User: A tryptophan sits on a helix of the target, a phage tail assembly chaperone from Kaistia, within reach of this nanobody's loops.

Target: MATREDPDEATRFVWDAFWCLTTDRPVGFATGPIPWTAIDRFAIRHRLDDADSFERFHALIRAMDSTYLDHLEREREKARKDQPHNGNA

Starting nanobody: QVQLVESGGGLVQAGGSLRLSCAASGSIDFIFSMGWYRQAPGKQRELVAVIYAEIVTEYADSVEGRSTISSDNAKNTVYLQLSSLKPEDTAVYYCNASVFDFGRPQILESYWGQGTQVTVSS

The two are predicted to dock like this:
């Protein structure tokens, strides 16, 4: 039987960073990726400013962002398939 | 509600290998991370390995070079391959998953399995 608890500090930090950064992504007909400059600025602010720390942080945020955007696209595809006609005319 | 079921633990001789499995089930929109922690008697629970977003892995120093975490996304399952096992690896190994749903995307919930015993004999 699984037990629910709060996430550990490392997991929480990365998660909170991801959602703080989502306000900077370009938005239009499609949701764009979080910009490198936003990730860089966040990393500097949180003292992840040596090359190794930044590269690790950037890789984590990019992986999460890519997975999140893929999920949003899969949800859009499901919604289109459930409609008699796709989209607005 | 998420359930995690571990398997693959047991008794193994030093130098041997084990593959632990953890399957997640229940109402899950997105698994942010899955991983393994362990707790030996009288010690605090410690990270062994974690995989974030199905791509990025991190390992504790104590198992780096002799462990591999991987996932099978179709089955919501994570695997931990341990090799070159030592008696100090004896512990209860717990699966952990951090998840969210897209109705409440800012809420991250963490779940733990009940654990599987790994015992490494000399």
């Amino acid at each position: 039987m699984a037990t629910r608890e709060d996430p550990d500090e490392a997991t929480r930090f990365v998660w909170d960073a991801f959602w703080c950064l989502t306000t900077d992504r370009p938005v239009g007909f499609a949701t764009g990726p979080i910009p490198w400059t936003a990730i860089d600025r966040f990393a500097i602010r949180h003292r992840l400013d040596d090359a190794d720390s930044f590269e690790r942080f950037h890789a984590l945020i990019r992986a999460m962002d890519s997975t999140y955007l893929d999920h949003l696209e899969r949800e859009r595809e499901k919604a289109r398939k459930d409609q008699p006609h796709n989209g607005n005319a | 509600q998420v359930q995690l079921v571990e398997s693959g633990g047991g008794l193994v001789q030093a130098g041997g290998s084990l593959r632990l499995s953890c399957a997640a089930s229940g109402s899950i929109d997105f698994i942010f991370s899955m991983g393994w922690y362990r707790q030996a008697p009288g010690k605090q629970r410690e990270l062994v390995a974690v995989i974030y977003a199905e791509i990025v892995t991190e390992y504790a120093d104590s198992v780096e070079g002799r462990s591999t975490i991987s996932s099978d996304n179709a089955k919501n399952t994570v695997y931990l391959q341990l090799s070159s096992l030592k008696p100090e690896d004896t512990a209860v190994y717990y699966c952990n998953a951090s998840v969210f749903d897209f109705g409440r995307p800012q809420i991250l919930e963490s779940y733990w399995g009940q654990g599987t015993q790994v015992t490494v004999s000399s």

Reply: Both chains are numbered sequentially, without antibody numbering. Every structure and binding change here is computed, not measured in a lab.

User: In the binder, CDR1's Phe32 touches the target's Trp15, Thr11, Val14 and Met64, and CDR3's Phe102 meets target Tyr68 and His71. What's the verdict on phenylalanine 32 to valine with phenylalanine 102 to leucine?

Reply: No real change in predicted binding, so the start remains the running best. Leu102 keeps both partners, while the shorter Val32 reaches only Trp15. The pose shifts, and a new hydrogen bond from binder Ser33 to target Thr11 may compensate.

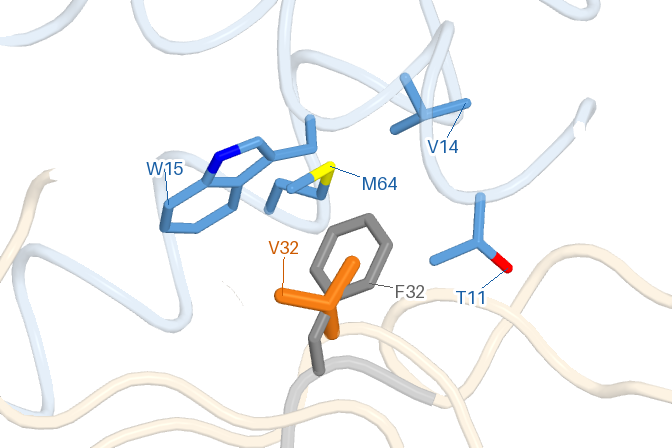
Phenylalanine 32 to valine beside target Thr11, Val14, Trp15 and Met64, with old side chain gray, new orange and target blue. Here and below, any dashes link polar atoms that lie close in one sampled model; only those that persist from model to model count as bonds in the text.

User: CDR3's Phe100 also touches target Trp15. How does phenylalanine 32 to tryptophan with phenylalanine 100 to asparagine alter the interaction?

Reply: It is predicted to stay about the same. Trp32 trades target Trp15 for Leu60, and Asn100 still reaches Trp15, suggesting position 100 needs no ring.

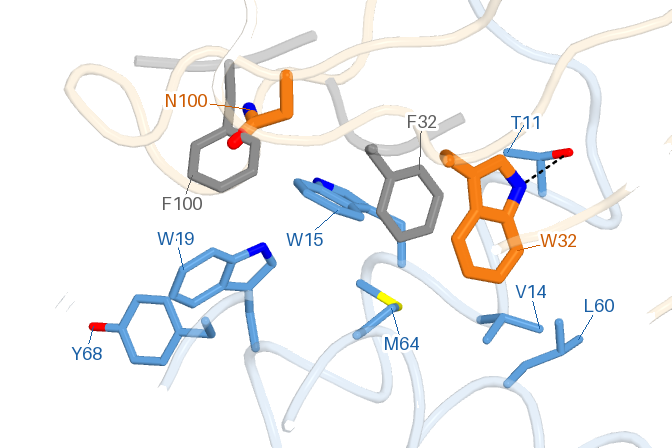
Phenylalanine 32 to tryptophan and phenylalanine 100 to asparagine near target Trp15 and Leu60.

User: CDR3's Ser98 grazes target Pro7 and Thr11. Briefly: phenylalanine 32 to methionine plus serine 98 to histidine, and binding?

Reply: A large predicted improvement, making this candidate the running best. In a shifted pose, Met32 keeps the phenylalanine's partners, while His98 lies against target Thr11 and hydrogen-bonds to Asp8. Binder Ser33 also bonds to Thr11. Flexible methionine may fit the nonpolar patch while histidine spans a gap, but neither earns sole credit.

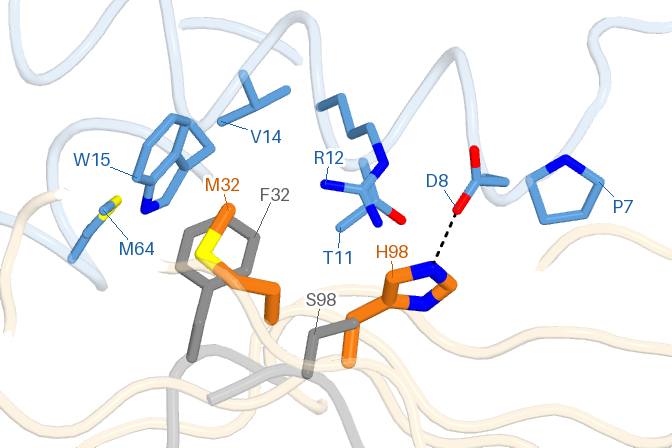
Phenylalanine 32 to methionine and serine 98 to histidine near target Asp8, Thr11 and Trp15.

User: In CDR2, Val56 touches target Arg56 and Leu60, while Glu58 now has no steady partner. How would you classify binding after valine 56 to leucine and glutamate 58 to aspartate?

Reply: Increased, in the prediction, and both mutations carry forward. Leu56 keeps the same neighbors, and Asp58 forms a salt bridge with target Arg56. The shorter acid may hold its charge in a better position.

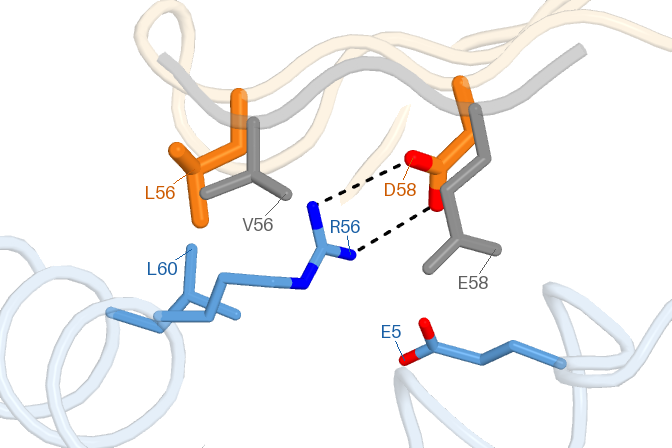
Valine 56 to leucine and glutamate 58 to aspartate near target Arg56 and Leu60.

User: CDR1's Phe30 rests against target Ala63, Met64 and Thr67, Phe100 meets Trp15 and Met64, and CDR3's Gln106 brushes Trp15. Your verdict on phenylalanine 30 to glutamine, phenylalanine 100 to valine and glutamine 106 to proline?

Reply: Favorable: stronger predicted binding, and a new running best. Gln30 keeps target Met64 and Thr67, Val100 keeps Trp15, and Pro106 nestles against Trp15 and Trp19. Binder Phe102 gains Met64. Proline suits aromatic faces and may stiffen the loop, though its share is unknown.

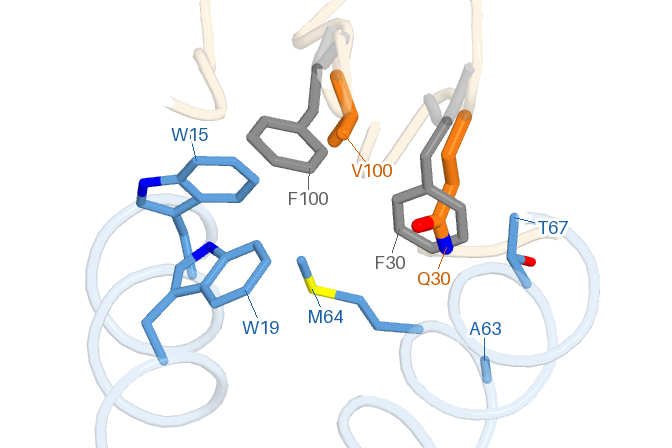
Phenylalanine 30 to glutamine and phenylalanine 100 to valine near target Trp15, Met64 and Thr67.

User: CDR2's Tyr52 touches target Pro7, Ala10 and Leu60, Leu56 meets Arg56 and Leu60, and CDR3's Leu108 covers Thr11, Arg12 and Trp15. What do tyrosine 52 to phenylalanine, leucine 56 to tryptophan and leucine 108 to tryptophan do to the interaction?

Reply: It is greatly diminished in the prediction. Phe52 retains only target Leu60, Trp56 only Arg56, and Trp108 loses Arg12. The bulky rings may be hard to accommodate, and the missing hydroxyl could also matter.

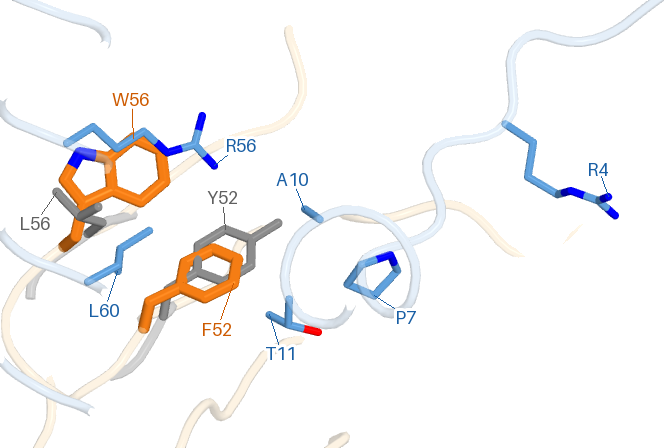
Tyrosine 52 to phenylalanine and leucine 56 to tryptophan near target Pro7, Arg56 and Leu60.

User: Binder Gln30 touches target Met64 and Thr67, and CDR2's Glu54 has no steady partner. Briefly: glutamine 30 to phenylalanine, glutamate 54 to glycine and leucine 56 to valine?

Reply: Little predicted effect, so the running best stands. Phe30 regains target Ala63, Gly54 makes no lasting contact, and Val56 keeps leucine's neighbors. These reversions hint that the earlier gains owed more to the mutations accompanying Gln30 and Leu56.

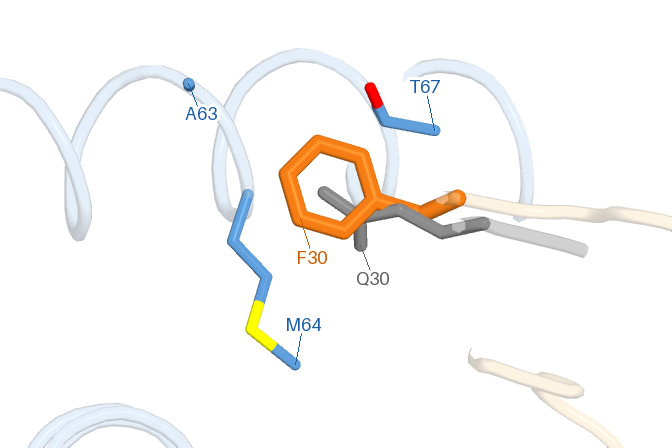
Glutamine 30 to phenylalanine beside target Ala63, Met64 and Thr67.

User: Binder Phe102 now spans target Trp19, Met64, Thr67, Tyr68 and His71, while CDR3's Arg104 holds nothing steadily. Can you classify phenylalanine 102 to leucine with arginine 104 to lysine?

Reply: Predicted binding is essentially unchanged, and neither is kept. Leu102 retains only target Tyr68 and His71, and Lys104 stays free. A smaller nonpolar group seems adequate, though a new salt bridge from binder Asp61 to target Arg4 may mask a cost.

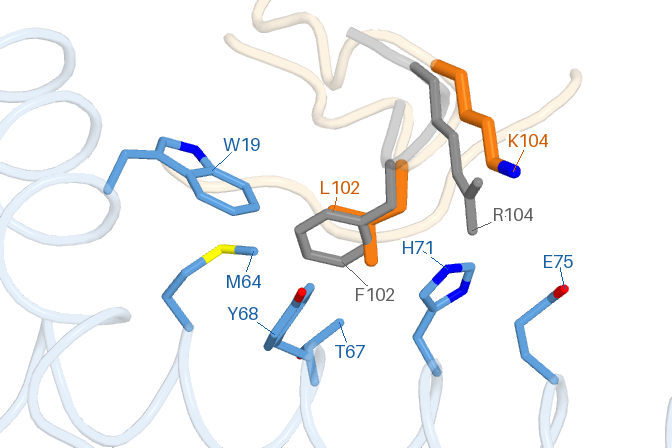
Phenylalanine 102 to leucine and arginine 104 to lysine near target Tyr68 and His71.

User: Binder Val100 touches target Trp15, and Leu56 still meets Arg56 and Leu60. What's the verdict on leucine 56 to proline with valine 100 to phenylalanine?

Reply: Unfavorable: much weaker predicted binding. The pose shifts, and Pro56 only skims target Arg56, although Phe100 adds Met64 and Thr67. Earlier running bests carried Phe100, so proline distorting CDR2 is the likelier cause.

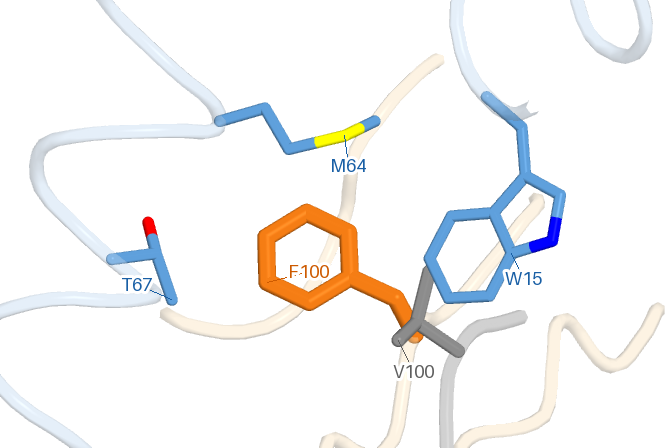
Valine 100 to phenylalanine beside target Trp15, Met64 and Thr67.

User: In CDR2, Val50 touches target Pro7, and Ile55 meets Ala59 and Leu60. Binder Pro106 lies against Trp15 and Trp19. How do valine 50 to arginine, isoleucine 55 to valine and proline 106 to leucine alter the interaction?

Reply: It is predicted to weaken sharply. In a shifted pose, Arg50 finds no stable partner, Val55 moves to target Ala63, and Leu106 hardly reaches Trp15. A long, charged side chain probably suits Pro7 poorly, but all three positions lose nonpolar contacts.

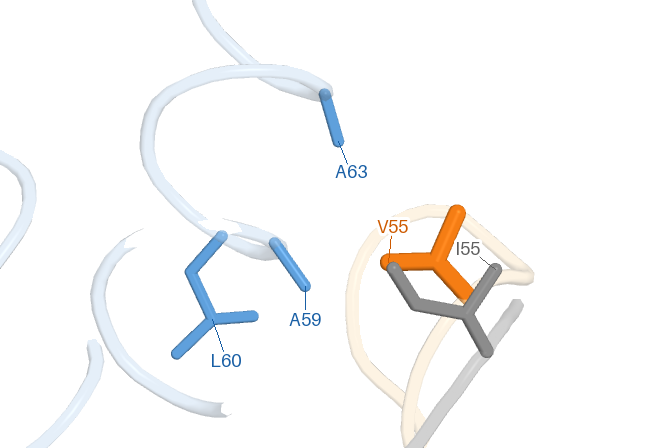
Isoleucine 55 to valine beside target Ala59, Leu60 and Ala63.

User: CDR1's Ser33 hydrogen-bonds to target Thr11, and binder Asp58 pairs with target Arg56. Briefly: serine 33 to glutamate plus aspartate 58 to glutamate?

Reply: They badly impair predicted binding. Glu58 keeps the salt bridge, but Glu33 loses the hydrogen bond, the pose shifts, and binder Met32 leaves target Trp15. Position 33 may have room for only a small side chain.

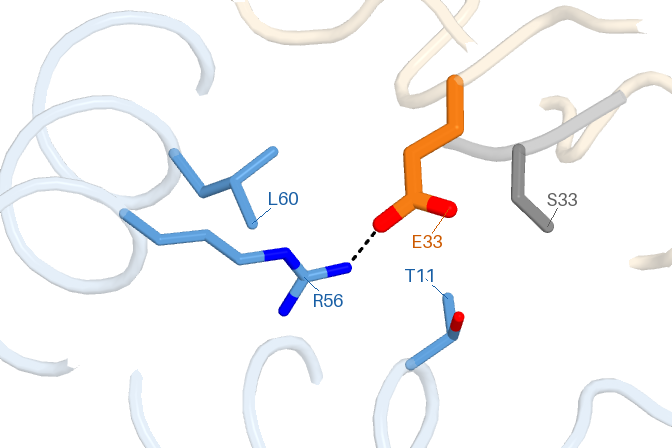
Serine 33 to glutamate near target Thr11, Arg56 and Leu60.

User: Binder Gln30, Leu56 and Phe102 together cover a stretch from target Arg56 through Met64 to His71. How would you classify glutamine 30 to glutamate, leucine 56 to asparagine and phenylalanine 102 to lysine?

Reply: Greatly decreased predicted binding. No reliable arrangement emerges, so there are no new contacts to interpret. Charged and polar groups plausibly cost too much to bury against this largely nonpolar surface.

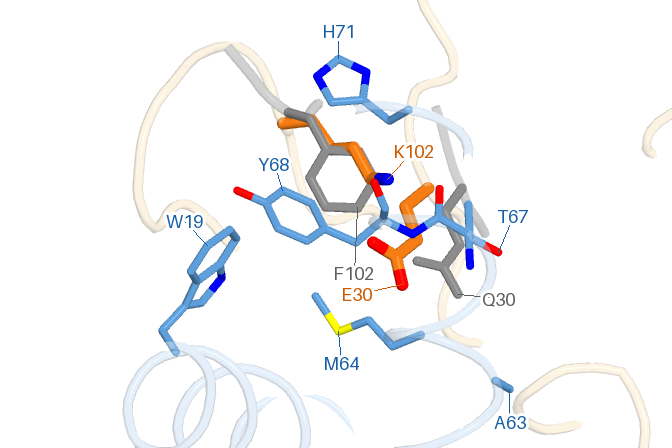
Phenylalanine 102 to lysine and glutamine 30 to glutamate, overlaid on the earlier pose near target Met64 and Tyr68.

User: Binder Leu56 and Asp58 both meet target Arg56. Your verdict on leucine 56 to tyrosine with aspartate 58 to glutamate?

Reply: Unfavorable: weaker predicted binding. Glu58 preserves the salt bridge, but Tyr56 trades target Arg56 for Ala59, and binder Met32 loses Thr11 and Val14. The larger side chains may lever the nanobody into the shifted pose.

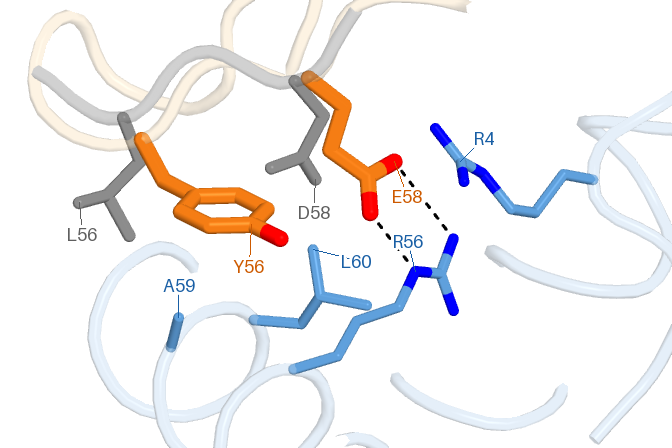
Leucine 56 to tyrosine and aspartate 58 to glutamate near target Arg56 and Ala59, with the old binder overlaid on the new pose.

User: Binder Asp58 holds target Arg56, His98 bonds to Asp8, and Leu108 covers Thr11, Arg12 and Trp15. What happens to the interaction with aspartate 58 to tryptophan, histidine 98 to serine and leucine 108 to asparagine?

Reply: It is predicted to be much diminished, with no dependable placement of the binder. Removing an acid, a hydrogen-bonding ring and a nonpolar side chain together probably strips away too much support.

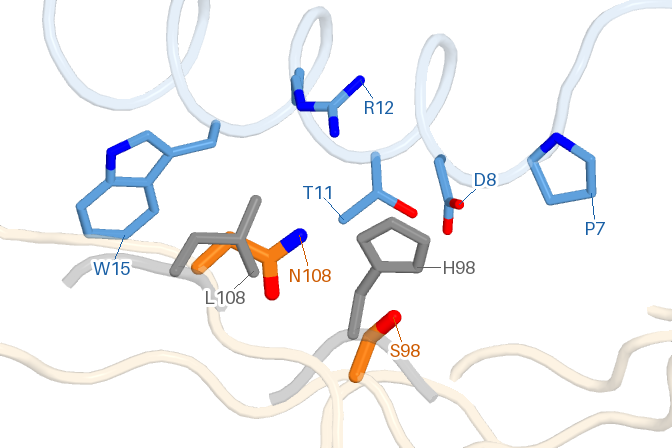
Leucine 108 to asparagine and histidine 98 to serine near target Asp8, Thr11 and Trp15.

User: CDR1's Asp29 grazes target Thr67 and His71. Briefly: aspartate 29 to threonine, aspartate 58 to glutamine and leucine 108 to valine?

Reply: They severely impair predicted binding. Thr29 has no steady partner, Gln58 turns to target Arg4 and the Glu5 backbone, and Val108 keeps only Trp15. The lost salt bridge and shorter reach at 108 probably both contribute.

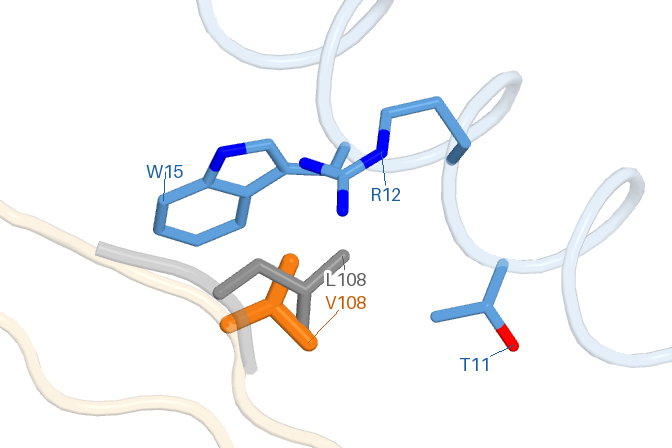
Leucine 108 to valine beside target Thr11, Arg12 and Trp15.

User: With binder Asp58 on target Arg56 and Leu108 against Trp15, how would you classify aspartate 58 to asparagine plus leucine 108 to glycine?

Reply: Steeply decreased in the prediction, and the binder's position is uncertain. Asparagine has aspartate's shape without its charge, and glycine leaves nothing to cover target Trp15. Either could be responsible.

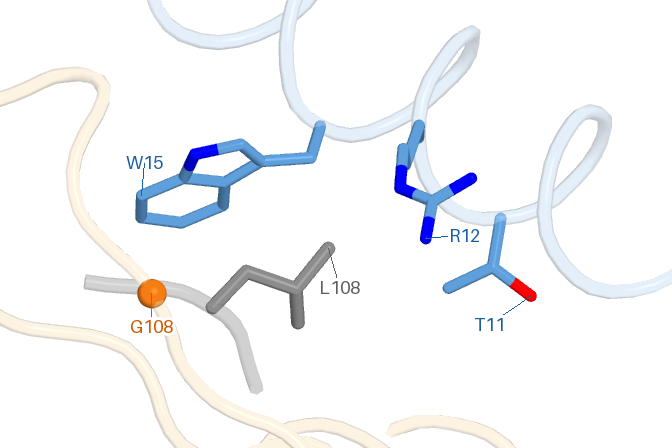
Leucine 108 to glycine beside target Thr11, Arg12 and Trp15.

User: Binder Ser33 and Leu108 both meet target Thr11. What's the verdict on serine 33 to phenylalanine with leucine 108 to isoleucine?

Reply: Unfavorable: binding is predicted to weaken. Phe33 touches target Pro7 but cannot supply the hydrogen bond, Ile108 loses Arg12, and binder Met32 leaves Trp15. Crowding at 33 is again plausible.

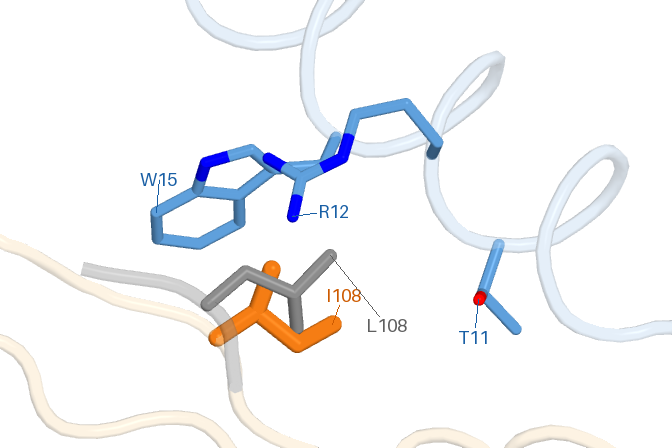
Leucine 108 to isoleucine beside target Thr11, Arg12 and Trp15.

User: Binder Leu56 rests against target Leu60 and Arg56, Asp58's partner. How does leucine 56 to arginine with aspartate 58 to leucine alter the interaction?

Reply: It is greatly diminished in the prediction, with a different pose. The binder's Arg56 hydrogen-bonds to target His58 and touches Ala59, while Leu58 lies against target Glu55 and Arg56. Removing the acid and adding a positive charge near the target's arginine probably disfavors the original fit.

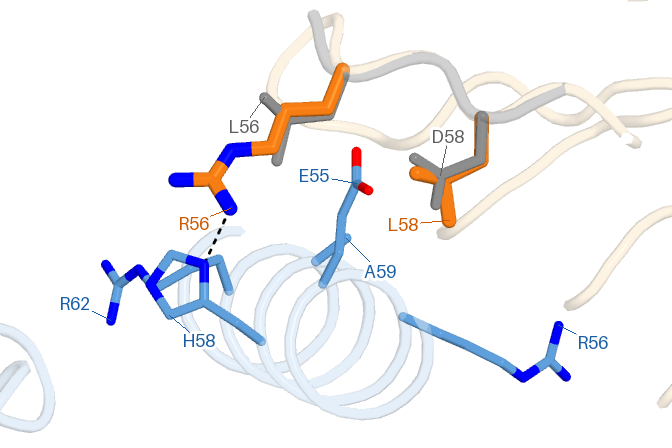
Leucine 56 to arginine and aspartate 58 to leucine near target Arg56 and His58, with the old binder overlaid on the new pose.

User: Which candidate is best overall?

Reply: The one carrying Gln30, Met32, Leu56, Asp58, His98, Val100 and Pro106. Its modelled interface is confident, and its predicted binding far exceeds the start's.

Final nanobody: QVQLVESGGGLVQAGGSLRLSCAASGSIDQIMSMGWYRQAPGKQRELVAVIYAEILTDYADSVEGRSTISSDNAKNTVYLQLSSLKPEDTAVYYCNAHVVDFGRPPILESYWGQGTQVTVSS

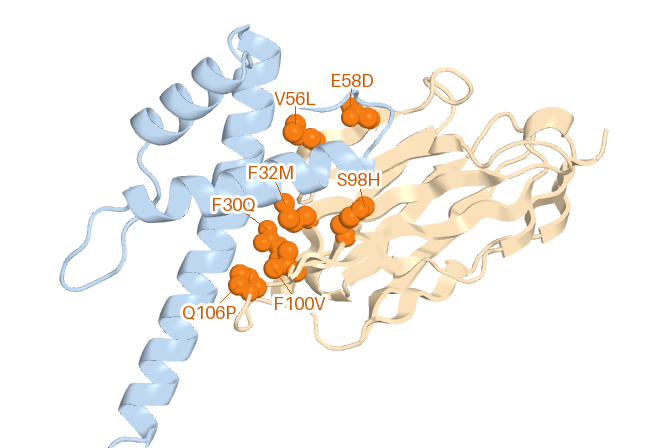
The final complex, target pale blue and binder pale orange, with side chains that differ from the start as orange spheres.

User: What does this target want from a binder?

Reply: The predictions favor nonpolar cover around target Trp15, from binder Met32, Val100, Pro106 and Leu108, with phenylalanine or leucine at 102 against Tyr68 and His71. They also favor binder Val50 and Tyr52 against target Pro7, and Ile55 plus leucine or valine at 56 against Leu60. The preferred polar anchors are binder Ser33 to target Thr11, His98 to Asp8, and Asp58 to Arg56. Binder positions 30, 54 and 104 appear more forgiving.

Because mutations come in groups, individual roles remain inferences. Still, the predictions argue against enlarging 33, putting rings or polar groups at 56, replacing Asp58 or Leu108, and adding charge at 50 or 102.